The target was a GNAT family N-acetyltransferase from Nocardioidaceae.

Target sequence: MSTRLATGADLPTLASVLGEAFADYPWTRWTLPGDGRLARLTEIQGVYLAHAAAHGGRVWTTPELDAVAVLIPTSLPDPSPEVGERIVALHGDGWQRLVEHEVAIGPRRPEADWLLATVGVDPAQQGRGLGTTVLEAALADLGDARVLLETSSEANVRLYERLGFRVVEQVESAGPDVWIMLR

Starting nanobody sequence: QVQLQESGGGLVQAGGSLRVSCAASGRTDGISAIAWFRQAPGKEREFLAAMSRTGNTNYGDSVRGRFTISRDYAKNSVDLQLDGLRPEDTAVYYCAALQLRASNGFFSFRLYWGQGTQVTVSS

The predicted pose of the binder on its target:
Amino acid sequence: MSTRLATGADLPTLASVLGEAFADYPWTRWTLPGDGRLARLTEIQGVYLAHAAAHGGRVWTTPELDAVAVLIPTSLPDPSPEVGERIVALHGDGWQRLVEHEVAIGPRRPEADWLLATVGVDPAQQGRGLGTTVLEAALADLGDARVLLETSSEANVRLYERLGFRVVEQVESAGPDVWIMLR
Amino acid sequence: QVQLQESGGGLVQAGGSLRVSCAASGRTDGISAIAWFRQAPGKEREFLAAMSRTGNTNYGDSVRGRFTISRDYAKNSVDLQLDGLRPEDTAVYYCAALQLRASNGFFSFRLYWGQGTQVTVSS
């Protein structure tokens, strides 16, 4: 199974893959209330992928564009205020939940060199090892660098443990529980 | 780095009103929103209200209808009007500047906190 870095032309398709992959994710259901949630989620993912790709993030995918893993340096520049206003608008009445999430999680984050920011697989293609394939590509050649992830999917904790991550903390909040993991 | 200064706290009788103000200085060009929180002794900080750069607002459920966030262009501040105060509103009131950040596959905010201003409501 081959992998490659995404091009700019790939990003809209990968945003759709991530939108579908996270449509039922507890965090997105909690933070994106209201109508048109899938379209808004897909646009948020497109903004995220574009920002990451432009600023030193690595977007790994397959030739068929059916899986994606994103690795960002913890030094990634913050988005512009204009992007901030767009993201607030896309969350509608849910944007305060982003603030509540950061209050709960921020003080508990360990230092790291990289964030394994997201992993998504086209729902129609699940069960074929594509998630593991793009994850292994993303984690290759990092040496002793510390890699951090945060997940609200208890099911995925075991997958990440097989890849060398350990749970640092499980954080309870007003929203979904979050597992902070470090490799 | 942005710096925040709260003001306007004090002692007030139950049923009374206060206005707390948050003035931002320093590097403000990356700030997406200003939010107000409070923290009573022995409790976690509680979200009260937030206002984005373009005036989009959001309120916590416990204070909806009693507290009002607004921008004061003359003072260049984001204010929280506290009406109908009760003894249980006694807390340190904090403002926070919010700067969007890329995080766990989604966006979140960096929070920069002020020092806080004490509000005490007597019966």

All structures and outcomes here were predicted by computation, and none was measured.

Against the starting design, L98F+F106Y+F107G+F109L (numbered sequentially along the chain) ranked lower. In the binder's CDR3 loop, Phe107 had lain against target Ile44, Val47, Tyr48, Pro79 and Ile87, whereas glycine hardly reached the surface. Vacating this hydrophobic patch probably hurt, though the other replacements may have contributed.

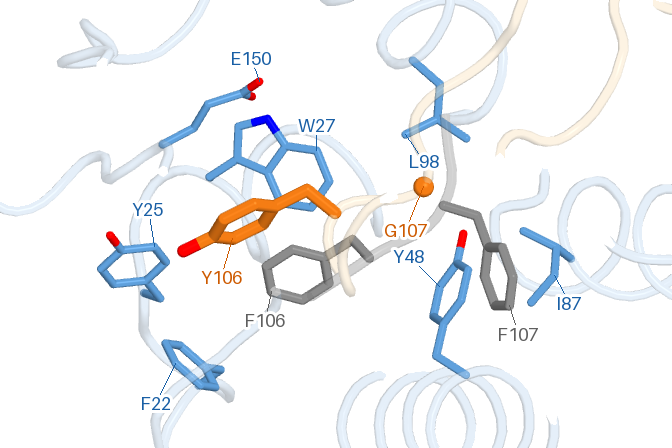
F106Y and F107G near target Trp27, Tyr48 and Ile87, with old side chains gray, new ones orange and target residues blue. Throughout, dashed lines are the polar contacts of just the one model drawn; a bond that most other predictions lack is treated as absent in the text.

With L98Y+R101F+F106L, predicted affinity fell steeply. Binder Arg101 lost its salt bridge to target Glu102, and of Phe106's target partners (Phe22, Tyr25, Trp27 and Thr28), leucine kept only Trp27. The whole binder also shifted, making the cause hard to locate.

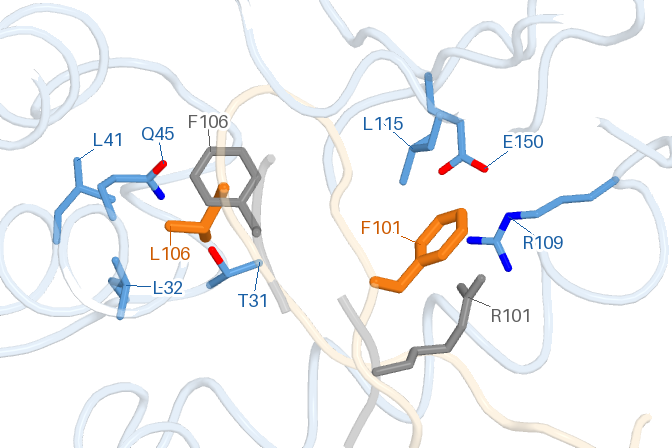
F106L and R101F with target Leu41, Arg109, Leu115 and Glu150.

D29T+Y59D+L98I was a far poorer predicted binder. Binder positions 29 and 59 only grazed the target before and after, and Ile98 still met target Val99. Elsewhere, binder Ser108 lost a hydrogen bond to target Glu102, but the contacts did not explain so large a drop.

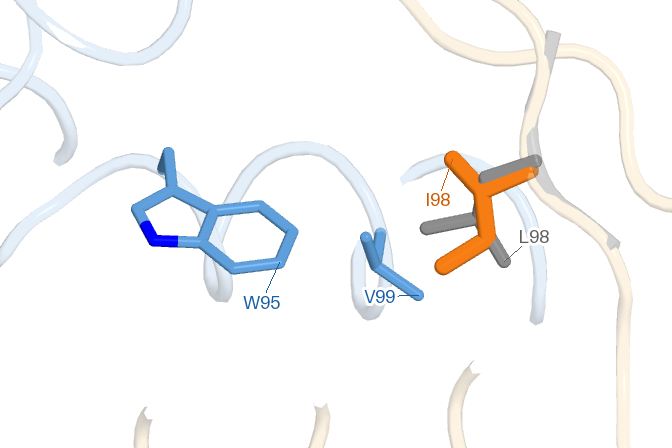
L98I beside target Trp95 and Val99.

The predicted effect of A33V+S103D+F106Q was negative. Binder Ser103 had hydrogen-bonded to target Tyr48 and Arg109; aspartate instead sat near target Asp78, where like charges may have repelled. Binder position 33 also left target Trp95, and Gln106 reached only target Trp27.

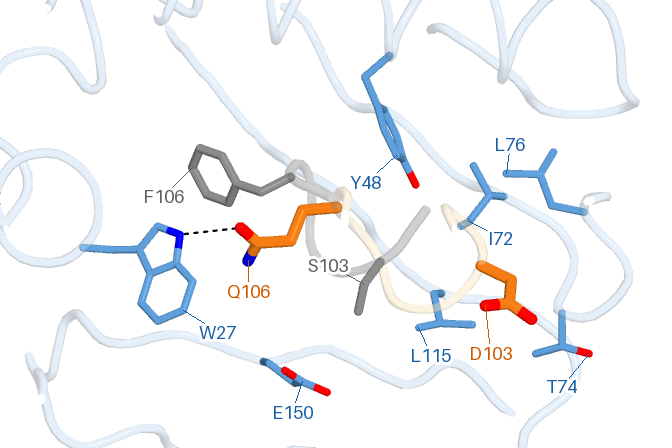
F106Q and S103D with target Trp27, Tyr48 and Leu76.

A102L+G105H ranked higher and became the best design so far. Binder Ala102 had touched only target Tyr48, while leucine also reached His51, Ala52, Ile72, Leu76 and Pro79. Binder His105 traded glycine's backbone bonds for hydrogen bonds to target Tyr25, Trp27 and Ser152, with broad packing around them. Both larger side chains plausibly filled unused space, but neither was tested alone.

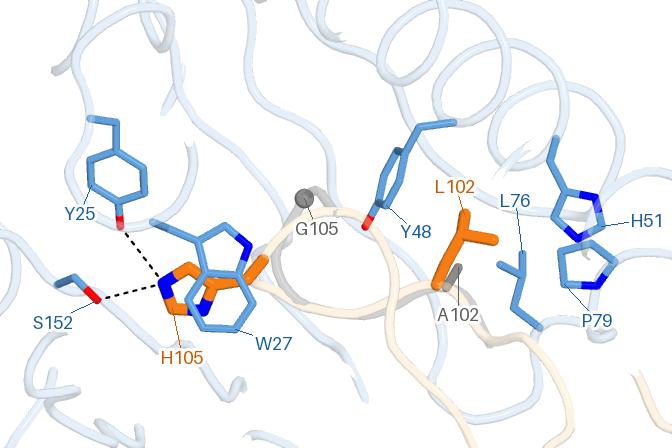
G105H and A102L among target Tyr25, Trp27, Tyr48 and Leu76, with the old binder laid onto the new pose.

On this new background, N104D+F106A left predicted affinity about unchanged. Binder Asp104 still bonded to a target strand, through the backbone of Glu150 instead of Leu116. Ala106 gave up the ring's packing on target Phe22, Trp27 and Leu41, suggesting that the ring was dispensable here.

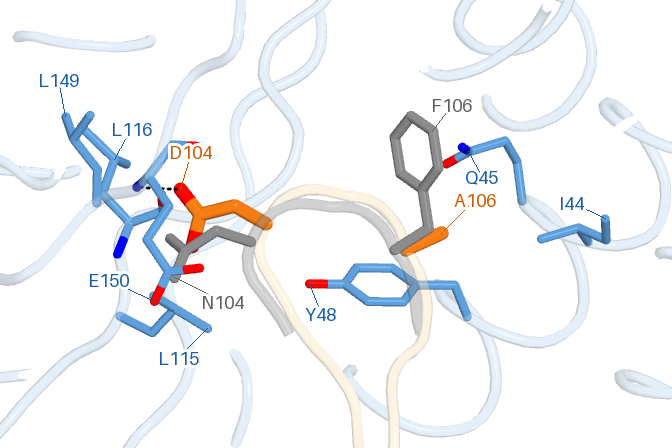
N104D and F106A with target Gln45, Leu116 and Glu150.

S32D+L98I+L100I+F106Y was a poorer predicted binder. Binder Ile100 lost leucine's contacts with target Pro79 and Val83. Tyr106 bonded to target Glu150 but left Phe22 and Leu41, perhaps because its hydroxyl suited that nonpolar site poorly.

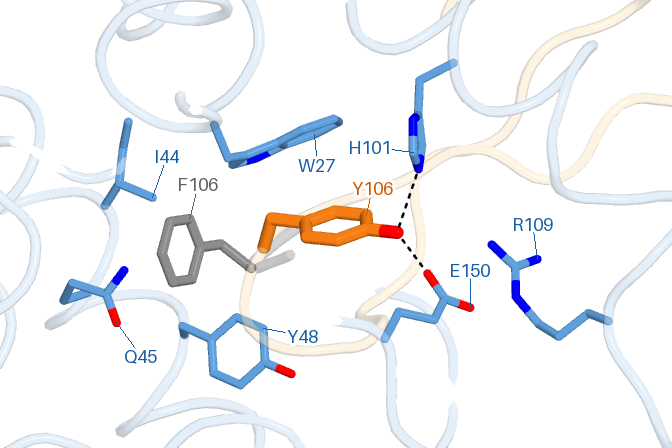
F106Y with target Trp27, Gln45 and Glu150.

Q99R+H105S ranked level with the best design so far. Binder Arg99 swapped a hydrogen bond to target Asp78 for a salt bridge. Ser105 lost histidine's broad packing but bonded to target Gln45, Ala117 and Thr118, which may have compensated.

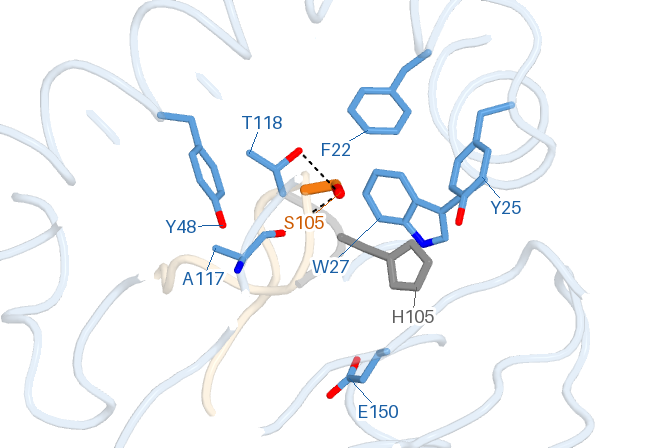
H105S with target Phe22, Ala117 and Thr118.

Predicted affinity fell with S52R+Q99H+F106H+L111K. In the binder's CDR2, Arg52 gained a salt bridge to target Glu85, but His99 lost the hydrogen bond to target Asp78 and His106 retained only target Trp27. These losses may have outweighed the new charge pair.

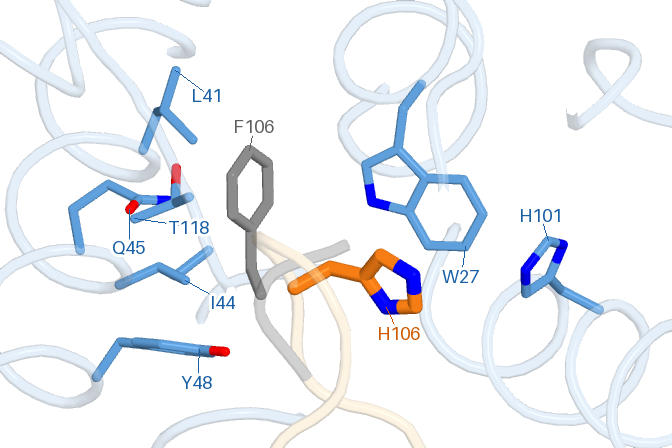
F106H with target Trp27, Leu41 and Gln45.

S32I+A50I+L102K+S103E had a strongly negative predicted effect. Binder Lys102 brought a charge to a largely hydrophobic pocket and lost contact with target Tyr48, His51, Ala52 and Pro79. Glu103 lost the backbone hydrogen bond to target Tyr48. Charges seemed ill suited to this stretch of CDR3.

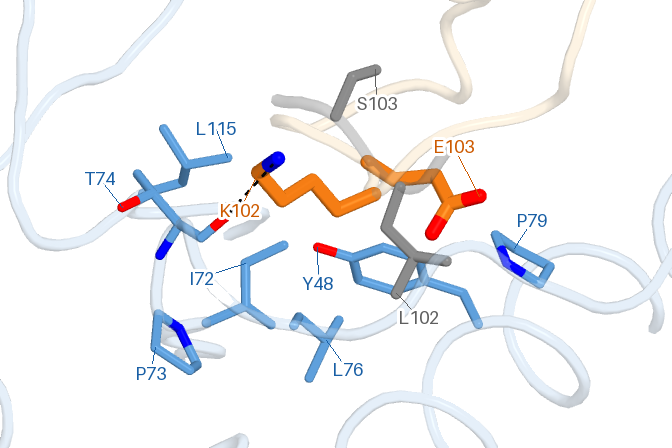
L102K and S103E with target Tyr48, Ile72, Thr74 and Leu76.

The predicted effect of N58G+L102P+H105F+F106G was neutral. Binder Pro102 kept only target Leu76 and Pro79, and both glycines made little contact. Phe105, however, met target Phe22, Tyr25 and Trp27, possibly taking over the role of the ring removed next door.

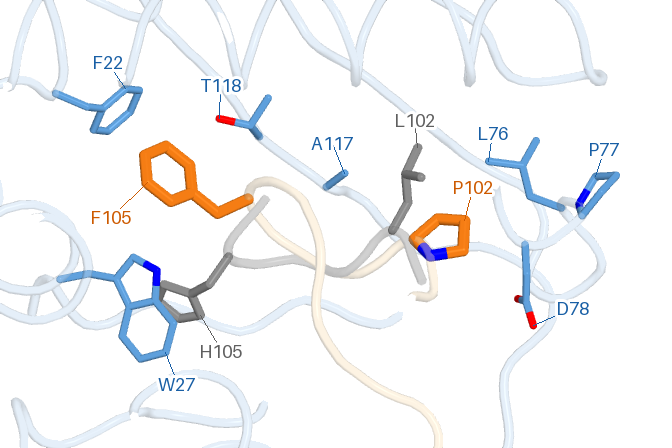
H105F and L102P with target Phe22, Trp27 and Leu76.

Predicted affinity rose with S32T+R53K+N56R, and all three replacements were carried forward. Thr32 in the binder's CDR1 settled against target Gly84, and Arg56 extended its contact from target Val88 to Ala89. Lys53 made less contact than arginine had. Better coverage of this helix may explain the gain, as no new salt bridge appeared.

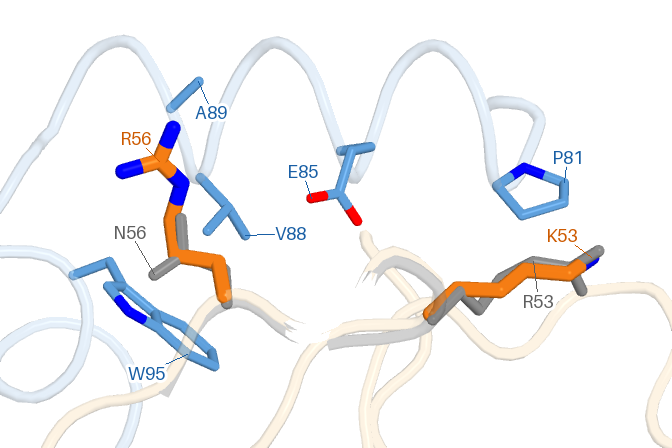
N56R and R53K with target Glu85, Val88 and Ala89.

S103A+N104S+F106G ranked about the same as the updated design. Binder Ala103 preserved the bond to target Tyr48, which needed only its backbone, and Ser104 still bonded to the backbone of target Leu116 and Glu150. Gly106 shed the ring's packing, again with no evident net cost.

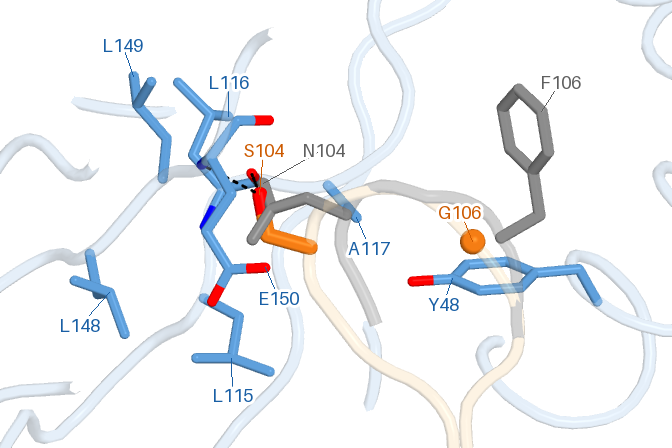
N104S and F106G with target Tyr48, Leu116 and Glu150.

T54G+N58A+S103A+N104S was a better predicted binder and became the best design so far. Binder Gly54 kept only a backbone bond to target Glu85, while Ala58 lost a bond to target Asp93 but stayed against Trp95 and Gln96. Binder Ala103 and Ser104 bonded as in the previous variant. The contacts did not explain the gain, and because Phe106 was retained this time, the CDR2 replacements could not take sole credit.

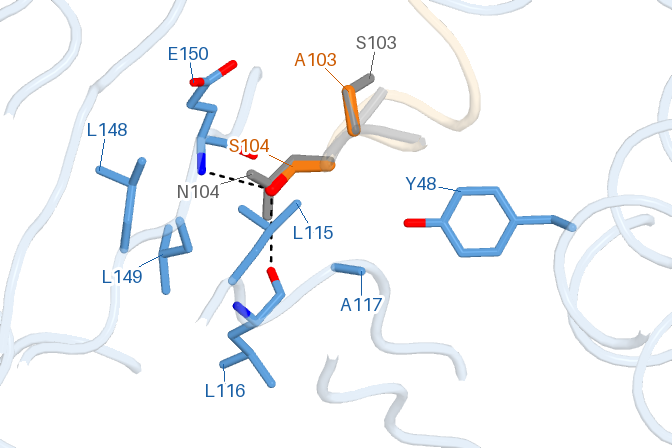
N104S and S103A with target Tyr48, Leu116 and Glu150.

S52F+R56H+L102I+S108K ranked lower. Binder His56 lost hold of the helix, and Ile102 reached only target Tyr48 and Ile72, suggesting a poorer fit for its beta-branched shape. Lys108 exchanged a hydrogen bond to target Glu102 for contacts that included a salt bridge to Glu150, but lay near the target's positive Arg109.

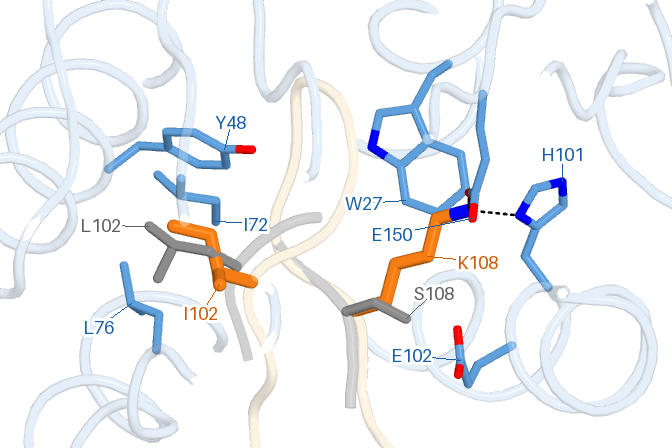
L102I and S108K with target Tyr48, Ile72, Glu102 and Glu150.

With S52D+A103R+F109Y+L111A, predicted affinity fell sharply. Binder Asp52 lost serine's hydrogen bond to target Glu85, plausibly through repulsion, and nearby Gly54 and Arg56 also lost contacts with that helix. Binder Arg103 paired with target Glu150 but pressed against the like-charged Arg109.

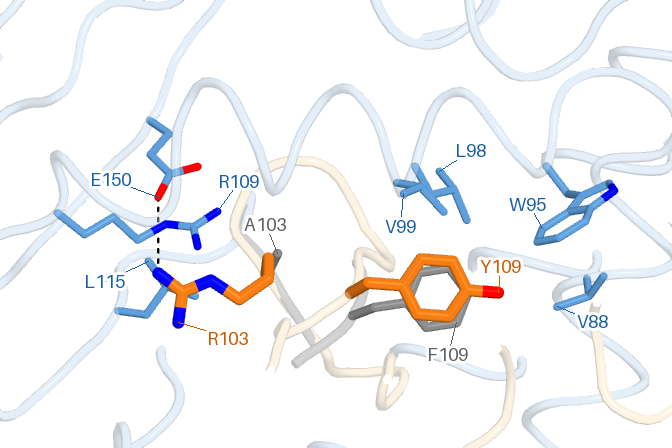
F109Y and A103R with target Trp95, Arg109 and Glu150.

S52T+F106G made no appreciable difference to predicted affinity. Binder Thr52 preserved the hydrogen bond to target Glu85 and added packing on Val88 and Trp95, while Gly106 merely brushed target Tyr48. A small hydroxyl side chain appeared to suit position 52.

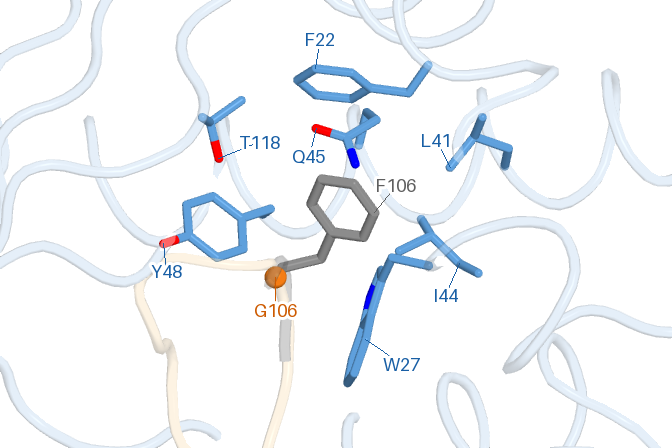
F106G with target Phe22, Trp27, Leu41 and Tyr48.

The best design overall carried S32T+R53K+T54G+N56R+N58A+A102L+S103A+N104S+G105H. It ranked far higher than the start, and its interface was predicted with confidence.

Final sequence: QVQLQESGGGLVQAGGSLRVSCAASGRTDGITAIAWFRQAPGKEREFLAAMSKGGRTAYGDSVRGRFTISRDYAKNSVDLQLDGLRPEDTAVYYCAALQLRLASHFFSFRLYWGQGTQVTVSS

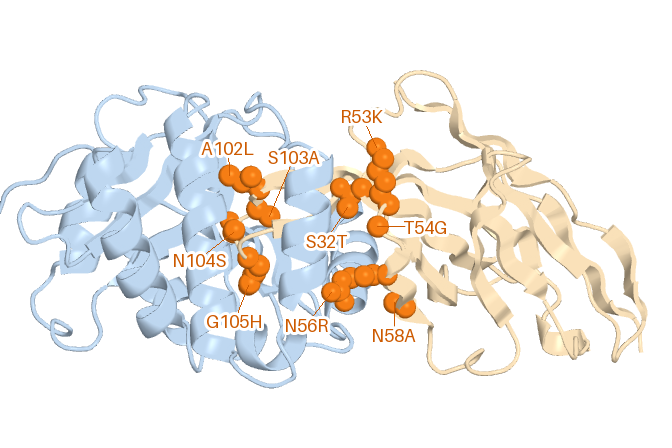
The final complex, with the target pale blue, the binder pale orange and side chains that differ from the start as orange spheres.

The predictions favored a binder whose CDR3 carried most of the interface, although replacements always came in groups, so each preference is an inference. Hydrophobic side chains formed the core: binder Leu100 and Phe107 around target Ile87, Leu102 in the pocket lined by target Tyr48, Ile72 and Leu76, and binder Leu98 and Phe109 against target Val99. Binder position 104 suited a small polar residue bonding to the target's strand backbone. His105 fitted beside target Tyr25 and Trp27, with serine and phenylalanine also tolerated. Outside CDR3, the favored binder had Thr32 and Arg56 along the helix bearing target Glu85, serine or threonine at 52, and small residues at 54 and 58.

The predictions disfavored variants with a charge at binder position 103, lysine or isoleucine at 102, glycine at 107, a bulky or charged residue at 52, or any tested replacement of Leu98. At 106 they favored keeping phenylalanine or trimming it to alanine or glycine, since tyrosine, histidine, glutamine and leucine appeared only in variants that ranked lower.